Q: What chemical problem does this site on the HNH endonuclease pose for a binder?

A: It mixes oily and polar surfaces. Aromatic rings and isoleucines lie across helices and loops, alongside asparagines and charged side chains. A binder has to cover the greasy parts while leaving the polar groups with partners or access to water.

Q: Here is the target: MIDIALKKLCRCGKVIDYNKRMCDECKNKYDKSKKESYKEYKKNRKDNREQKFYSSKEWIPVRDMVRRKYNNICLYSYYVNKEIKYCNVMHHIIELKENWDKRLDIDNLIPLSDKVHKIVHRAYDRSAKDKKEMQELLRELKRKYEKEFGTNLKS

And here is the starting design, a helical minibinder of 89 residues: SLLAQIFLIIAQDDSLPQDIKDFLLKTSLRARDVKEEKDPKEREEKKKKLRKLADKLKVVAAELKKEKASPEIIQAAEDLVEIVAKALQ

The two are predicted to dock like this:
Amino acid sequence: MIDIALKKLCRCGKVIDYNKRMCDECKNKYDKSKKESYKEYKKNRKDNREQKFYSSKEWIPVRDMVRRKYNNICLYSYYVNKEIKYCNVMHHIIELKENWDKRLDIDNLIPLSDKVHKIVHRAYDRSAKDKKEMQELLRELKRKYEKEFGTNLKS
Amino acid sequence: SLLAQIFLIIAQDDSLPQDIKDFLLKTSLRARDVKEEKDPKEREEKKKKLRKLADKLKVVAAELKKEKASPEIIQAAEDLVEIVAKALQ
């Protein structure tokens, strides 16, 4: 009777059945590593799309048109801080990650300074409630500017 | 409002030295702050800030005329001088 089952060593040194690739512990580690690698791959793919968008021929004219519409003024600085600061960033009120289809929507764009852009992102990161409140504030700042200055452009 | 029109003329100008543009826009904003403030104590504090800018504004307006800035900029600066003078009364 030949009942000697073939055995081999896993890389970690455990004795396993010959037809297995690795022990259960090593397989769990391998599976976990694959999940982490796939998460990083997905993140890098999204970052690459956004990077390509910001240098695209579709974006630059829209960004520049919205910047001119608001006279290169950071709207948050103007109304909230009572300061004259200039646009360094064209901010997407609904982020690219949330809704790619709104990436060129003029109503989704607001000129901000770098300092204010950081303040806005901190609010977005704090909570869903703070994010919604900041998004509504930013929309209101656009409406205020258009009411205060936009009527003059039509006449 | 006339003050809003003045702001736009200055903000949309590409020929002004940046420090002059910054000063004129700041002064326009301070004038708006005084005009919109309904609390007398707060309005007097805002008038103090605006008063600090008034003499320099007159000098800047005269320099823009002397240096032959665009007619629109010269007029906007002169109108701003008048609005500031009224806001400080």

What are the comparisons based on?

A: All structures and binding changes are computed, not measured, and reflect how a structure prediction model rates each variant's interface. Each step mutates the best design so far, called the template.

Q: The first step is Phe7→Arg, in the binder's first helix. What happens?

A: Phe7 rests against the target's Ile73, Tyr78, Ile84 and Phe149. Predicted affinity is lower with arginine, so the template stays as it is. The variant has no reliable pose, but a likely cause is that a charge now faces a hydrophobic cluster suited to a ring.

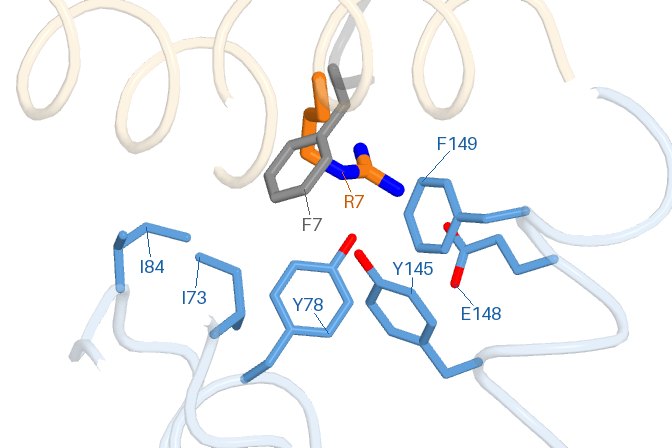
Phe7→Arg laid onto the template's pose, with the old side chain gray, the new one orange, and target residues including Ile73, Tyr78, Ile84 and Phe149 blue. In every panel, a dashed line is a polar contact in that particular model; the discussion ignores those that don't recur across predictions.

Q: What about its neighbor, Leu8→Thr?

A: Leu8 leans on the target's Phe149. The mutation brings a large predicted gain and becomes the template. Thr8 lies against the target's Asn71 and hydrogen bonds to it. Elsewhere, binder Gln12 gains a hydrogen bond to the backbone of target Arg68, and binder Arg32 settles against target Glu148. The small hydroxyl side chain probably suits the asparagine's amide and helps seat the helix.

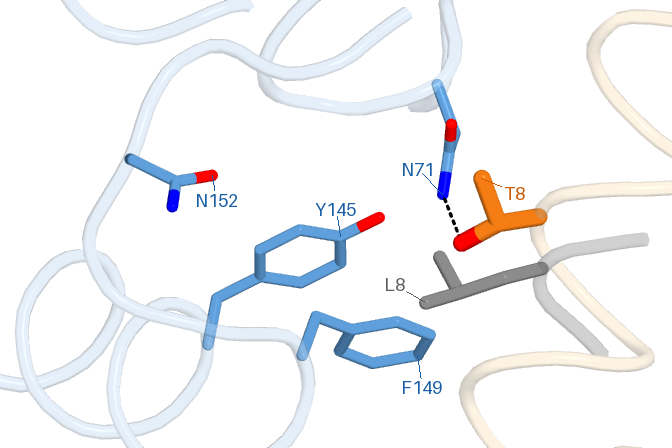
Leu8→Thr with target Asn71, Tyr145, Phe149 and Asn152.

Q: And Glu67→Asn, in the binder's third helix?

A: Glu67 has no lasting contact with the target. Predicted binding is essentially unchanged, and the mutation is not kept. Asparagine makes no steady contact either, which may be why the swap matters so little.

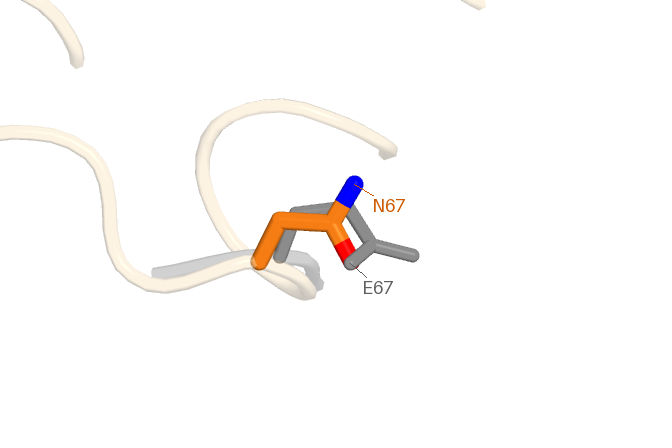
Glu67→Asn, with no target residue near enough to draw.

Q: What does Glu82→Lys do in the binder's fourth helix?

A: This glutamate also sits away from the interface. Reversing its charge is expected to help, and the mutation joins Thr8 in the template. The lysine finds no stable partner on the target, so the contacts do not explain the gain.

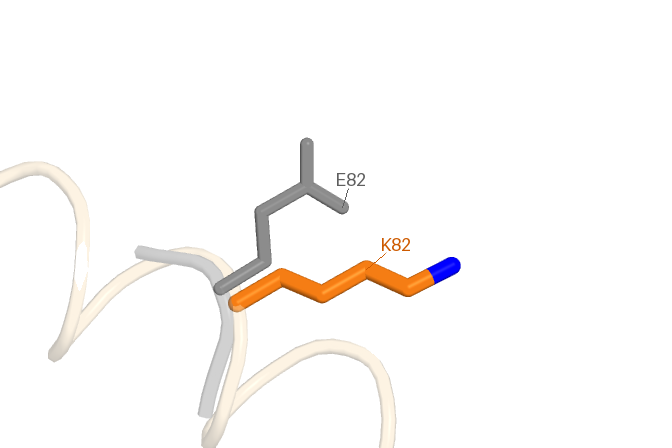
Binder Glu82→Lys, with no target residue within drawing range.

Q: How does Leu29→Gln fare, in the second helix?

A: Leu29 nestles among the target's Tyr78 and loop residues Lys82, Glu83 and Ile84. The predicted loss is large, and leucine stays. The model cannot place this variant with confidence. Presumably a polar amide is a poor match for the ring and hydrocarbon surfaces that leucine covers.

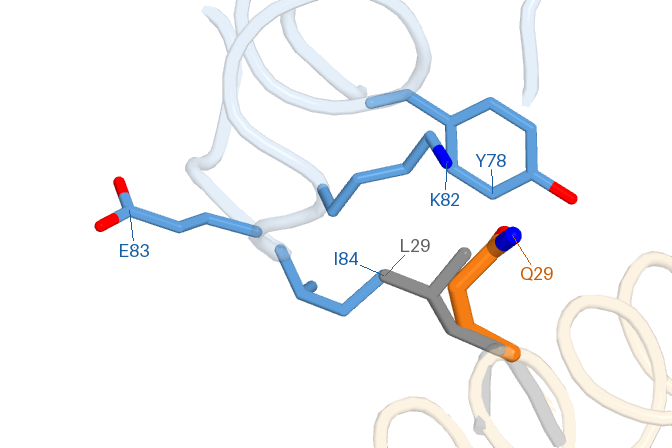
Leu29→Gln overlaid on the template's pose, with target Tyr78, Lys82, Glu83 and Ile84.

Q: One turn along that helix, what about Asp33→Tyr?

A: Asp33 forms a salt bridge with the target's Lys82. Predicted affinity is far lower with tyrosine, which is discarded. The ring lies against that lysine and its hydroxyl bonds to the backbone of target Tyr78, while binder Arg30 loses its hydrogen bond to the lysine's backbone. The new contacts apparently cannot repay the lost charge pair and backbone bond.

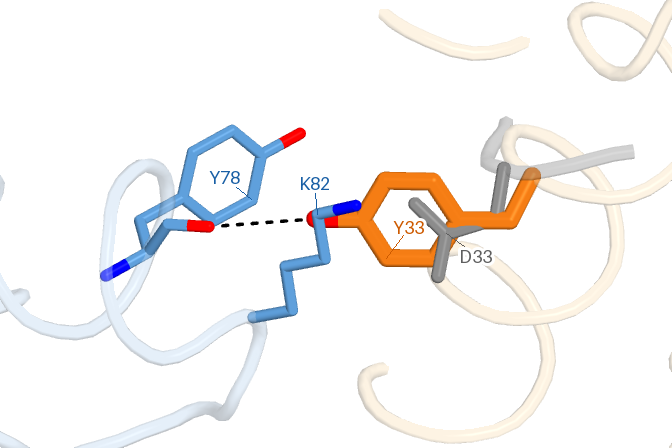
Asp33→Tyr with target Tyr78 and Lys82.

Q: And Lys48→Ala, in the third helix?

A: Lys48 does not steadily touch the target. The mutation is expected to hurt badly, so lysine is retained. Alanine makes no steady contact either, and the interface offers no explanation.

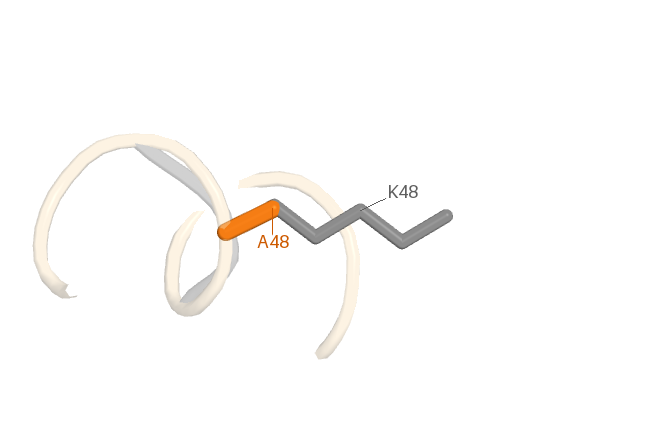
Lys48→Ala with the old binder laid onto the new pose and no target residue close enough to show.

Q: Back in the first helix, what comes of Gln12→Tyr?

A: Gln12 hydrogen bonds to the target's Asn71 and to the backbone of its Arg68. Tyrosine gives a large predicted loss and is not adopted. No dependable pose emerges. Glutamine's flexible amide can both donate and accept hydrogen bonds, and a bulky ring probably cannot reproduce that geometry.

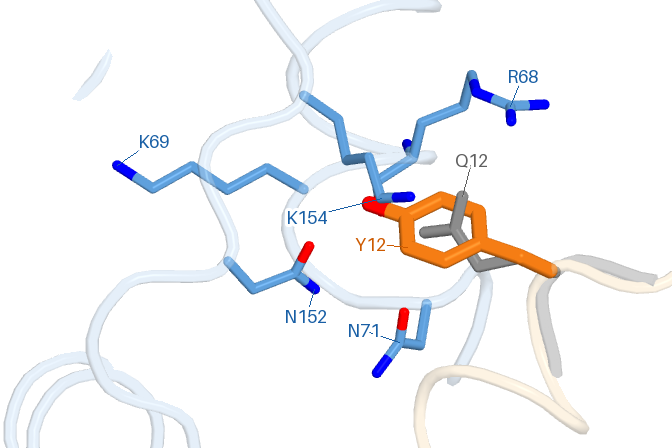
Gln12→Tyr on the template's pose, with target residues including Arg68, Lys69 and Asn71.

Q: What about Phe7→Asn?

A: This again replaces the ring that meets the target's Ile73, Tyr78, Ile84 and Phe149. Predicted affinity falls steeply, and Phe7 remains. The variant's placement is uncertain. Since both a long charged residue and a short neutral one do worse, the common cause seems to be the loss of hydrophobic packing.

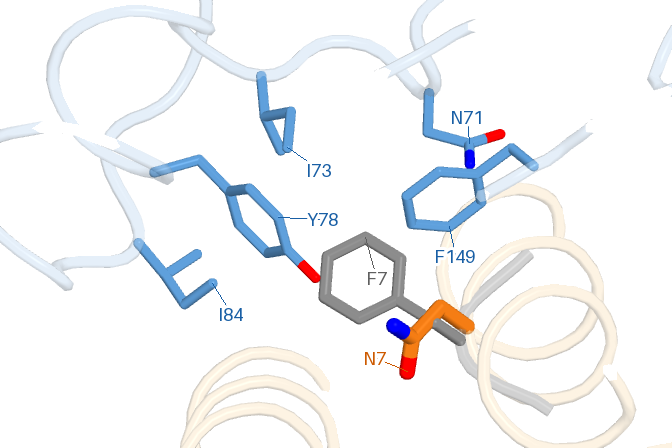
Phe7→Asn superposed on the template's pose, with target Asn71, Ile73, Tyr78, Ile84 and Phe149.

Q: What happens with Glu36→Gln, in the second helix?

A: Glu36 sits near the target's Glu148, another negative charge. The result is a large predicted loss, leaving the template unchanged. There is no trustworthy pose to inspect. Removing a like charge should ease repulsion, so this contact does not account for the outcome.

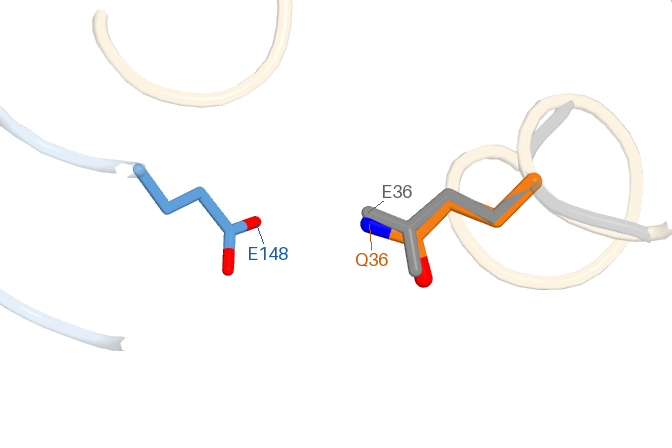
Glu36→Gln laid onto the template's pose, beside target Glu148.

Q: And Leu25→Ala, earlier in that helix?

A: Leu25 covers Ile84 and Tyr86 in a target loop. With alanine, predicted affinity is much lower, so leucine is kept. The model settles on no clear arrangement. A methyl group is probably too short to reach these nonpolar surfaces.

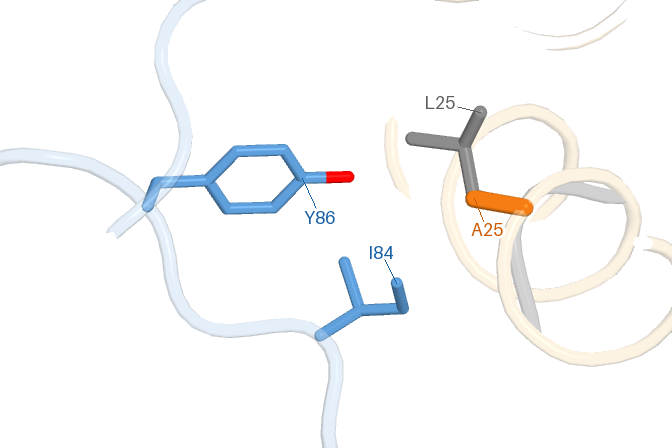
Leu25→Ala on the template's pose, with target Ile84 and Tyr86.

Q: How about Ala11→Tyr, in the first helix?

A: Ala11 fits against the target's Asn71. Tyrosine is expected to hurt greatly and is dropped. Its contacts cannot be read with confidence, but the helix may pass too close to the target loop to leave room for a ring.

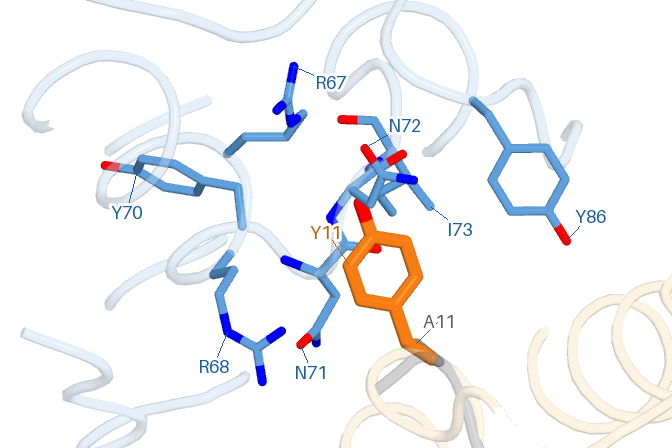
Ala11→Tyr overlaid on the template's pose, with target residues including Arg68, Asn71, Ile73 and Tyr86.

Q: What does Asp33→Pro do?

A: Asp33 is the salt bridge partner of target Lys82. A large predicted loss follows, and aspartate stays. The bound arrangement is unresolved. Proline removes the charge and also lacks the backbone hydrogen that a helix uses, so it may distort the second helix as well.

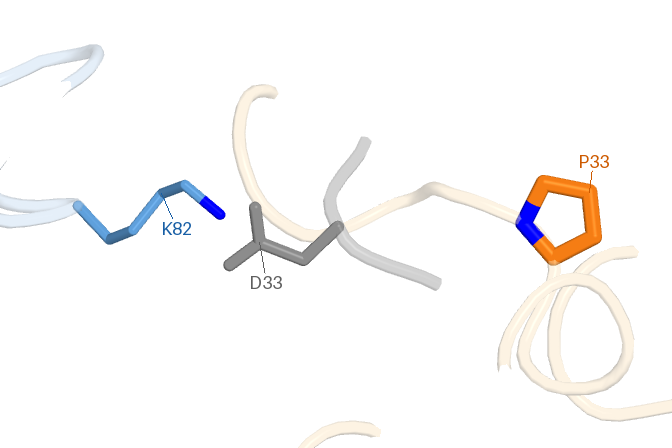
Asp33→Pro placed on the template's pose, with target Lys82.

Q: And Leu29→Lys?

A: Leu29 lies between the target's Tyr78 and the loop from Lys82 to Ile84. Predicted affinity drops sharply, so the template holds. No convincing pose is found. As with glutamine, a polar tip seems ill suited to this spot, and the target's own lysine may add repulsion.

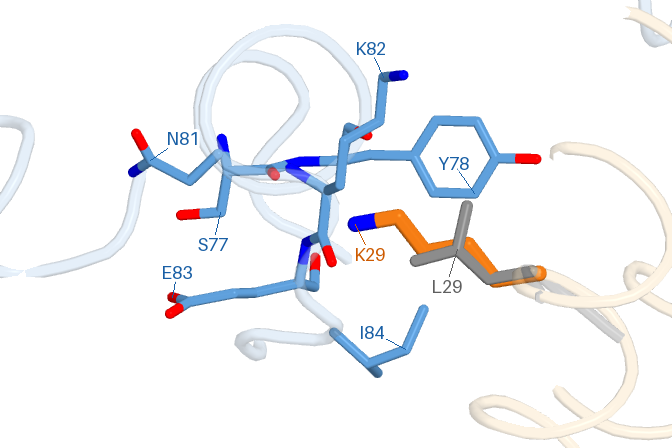
Leu29→Lys on the template's pose, with target residues including Tyr78, Lys82, Glu83 and Ile84.

Q: What about Gln5→Arg, near the start of the first helix?

A: Gln5 has no persistent contact with the target. Arginine yields a large predicted gain and enters the template alongside the binder's Thr8 and Lys82. Arg5 rests against the target's Asn152. Its longer side chain plausibly extends the interface to a helix residue that glutamine does not hold.

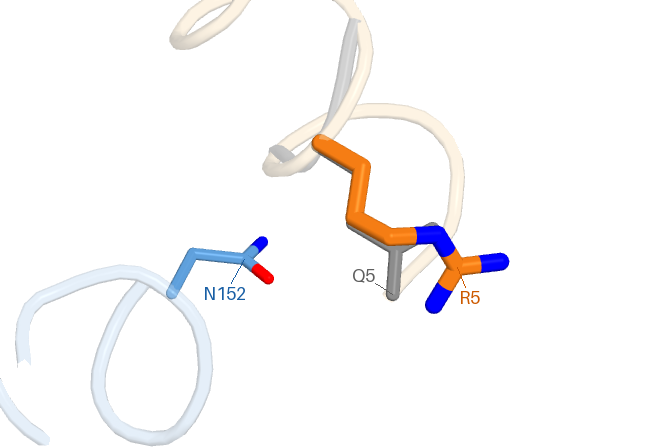
Gln5→Arg with target Asn152.

Q: How does Asp33→Phe fare?

A: In this template Asp33 still pairs with target Lys82. Phenylalanine causes a large predicted loss and is not carried forward. Its ring touches the lysine, but binder Leu29 loses contact with that residue and binder Arg30 loses the bond to its backbone. Binder Arg32 is no longer near the lysine's like charge, which evidently does not compensate. Taken with tyrosine and proline, this suggests that the negative charge helps hold the target loop against the binder.

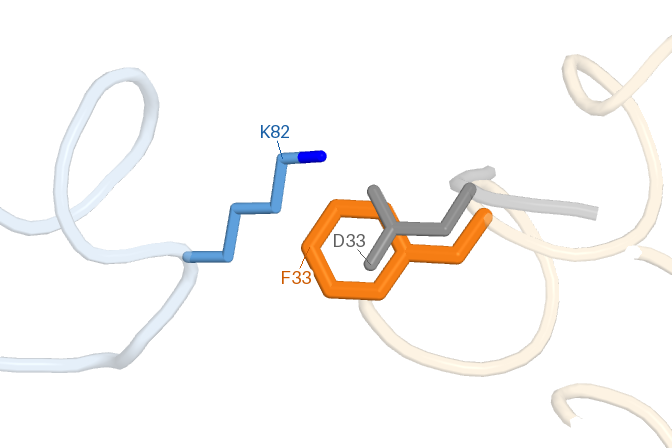
Asp33→Phe with target Lys82.

Q: And Ala11→Gly?

A: The methyl group of Ala11 meets target Asn71. Without it, predicted affinity is far lower, so alanine stays. Gly11 only grazes Asn71, and binder Thr8 loses its packing there, although binder Phe7 now reaches Asn71 and binder Gln12 gains a backbone hydrogen bond to target Arg68. Glycine may leave a gap and loosen the helix. Given the tyrosine result, the position appears to need a side chain, but a small one.

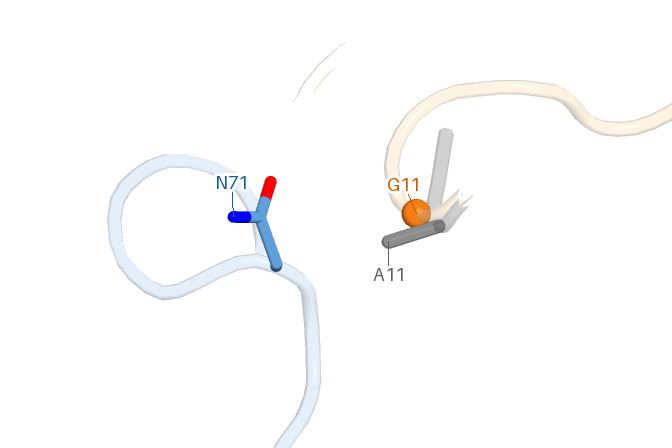
Ala11→Gly with target Asn71.

Q: Which design comes out best overall?

A: The one carrying Gln5→Arg, Leu8→Thr and Glu82→Lys. Its predicted affinity is far higher than the starting design's, and its interface is modelled with confidence.

Its sequence is: SLLARIFTIIAQDDSLPQDIKDFLLKTSLRARDVKEEKDPKEREEKKKKLRKLADKLKVVAAELKKEKASPEIIQAAEDLVKIVAKALQ

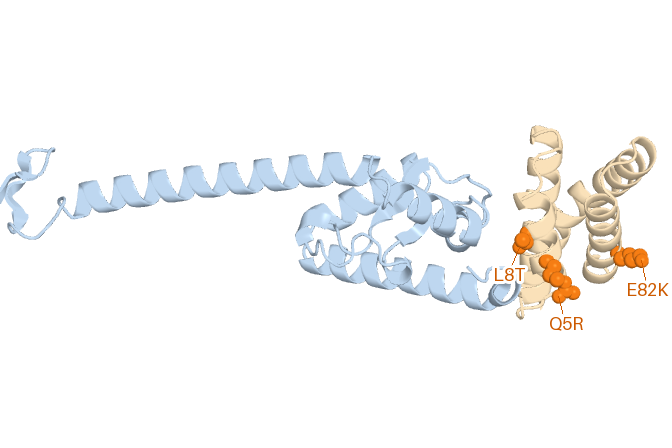
The final complex, with the target pale blue, the binder pale orange, and the changed binder side chains Arg5, Thr8 and Lys82 as orange spheres.

Q: So what does this target want from a binder?

A: The predictions favor a hydrophobic center presented by the first two helices. Binder Phe7 supplies a ring for the target's Ile73, Tyr78, Ile84 and Phe149, while binder Leu25 and Leu29 lay sizeable nonpolar side chains along the target loop from Lys82 to Tyr86.

Around that center they favor closely fitted partners. The target's Asn71 is best served by a small hydroxyl at binder position 8, a methyl at 11 and an amide at 12. An aspartate at 33 pairs with target Lys82, and a long arginine at 5 reaches target Asn152. The binder's Glu36, Lys48 and Lys82 are also preferred over the alternatives tried, for reasons the contacts do not reveal.

The predictions argue against polar or charged residues at binder positions 7 and 29, shortening Leu25, a bulky ring at 11 or 12, glycine at 11, and trading the charge of Asp33 for an aromatic ring or proline.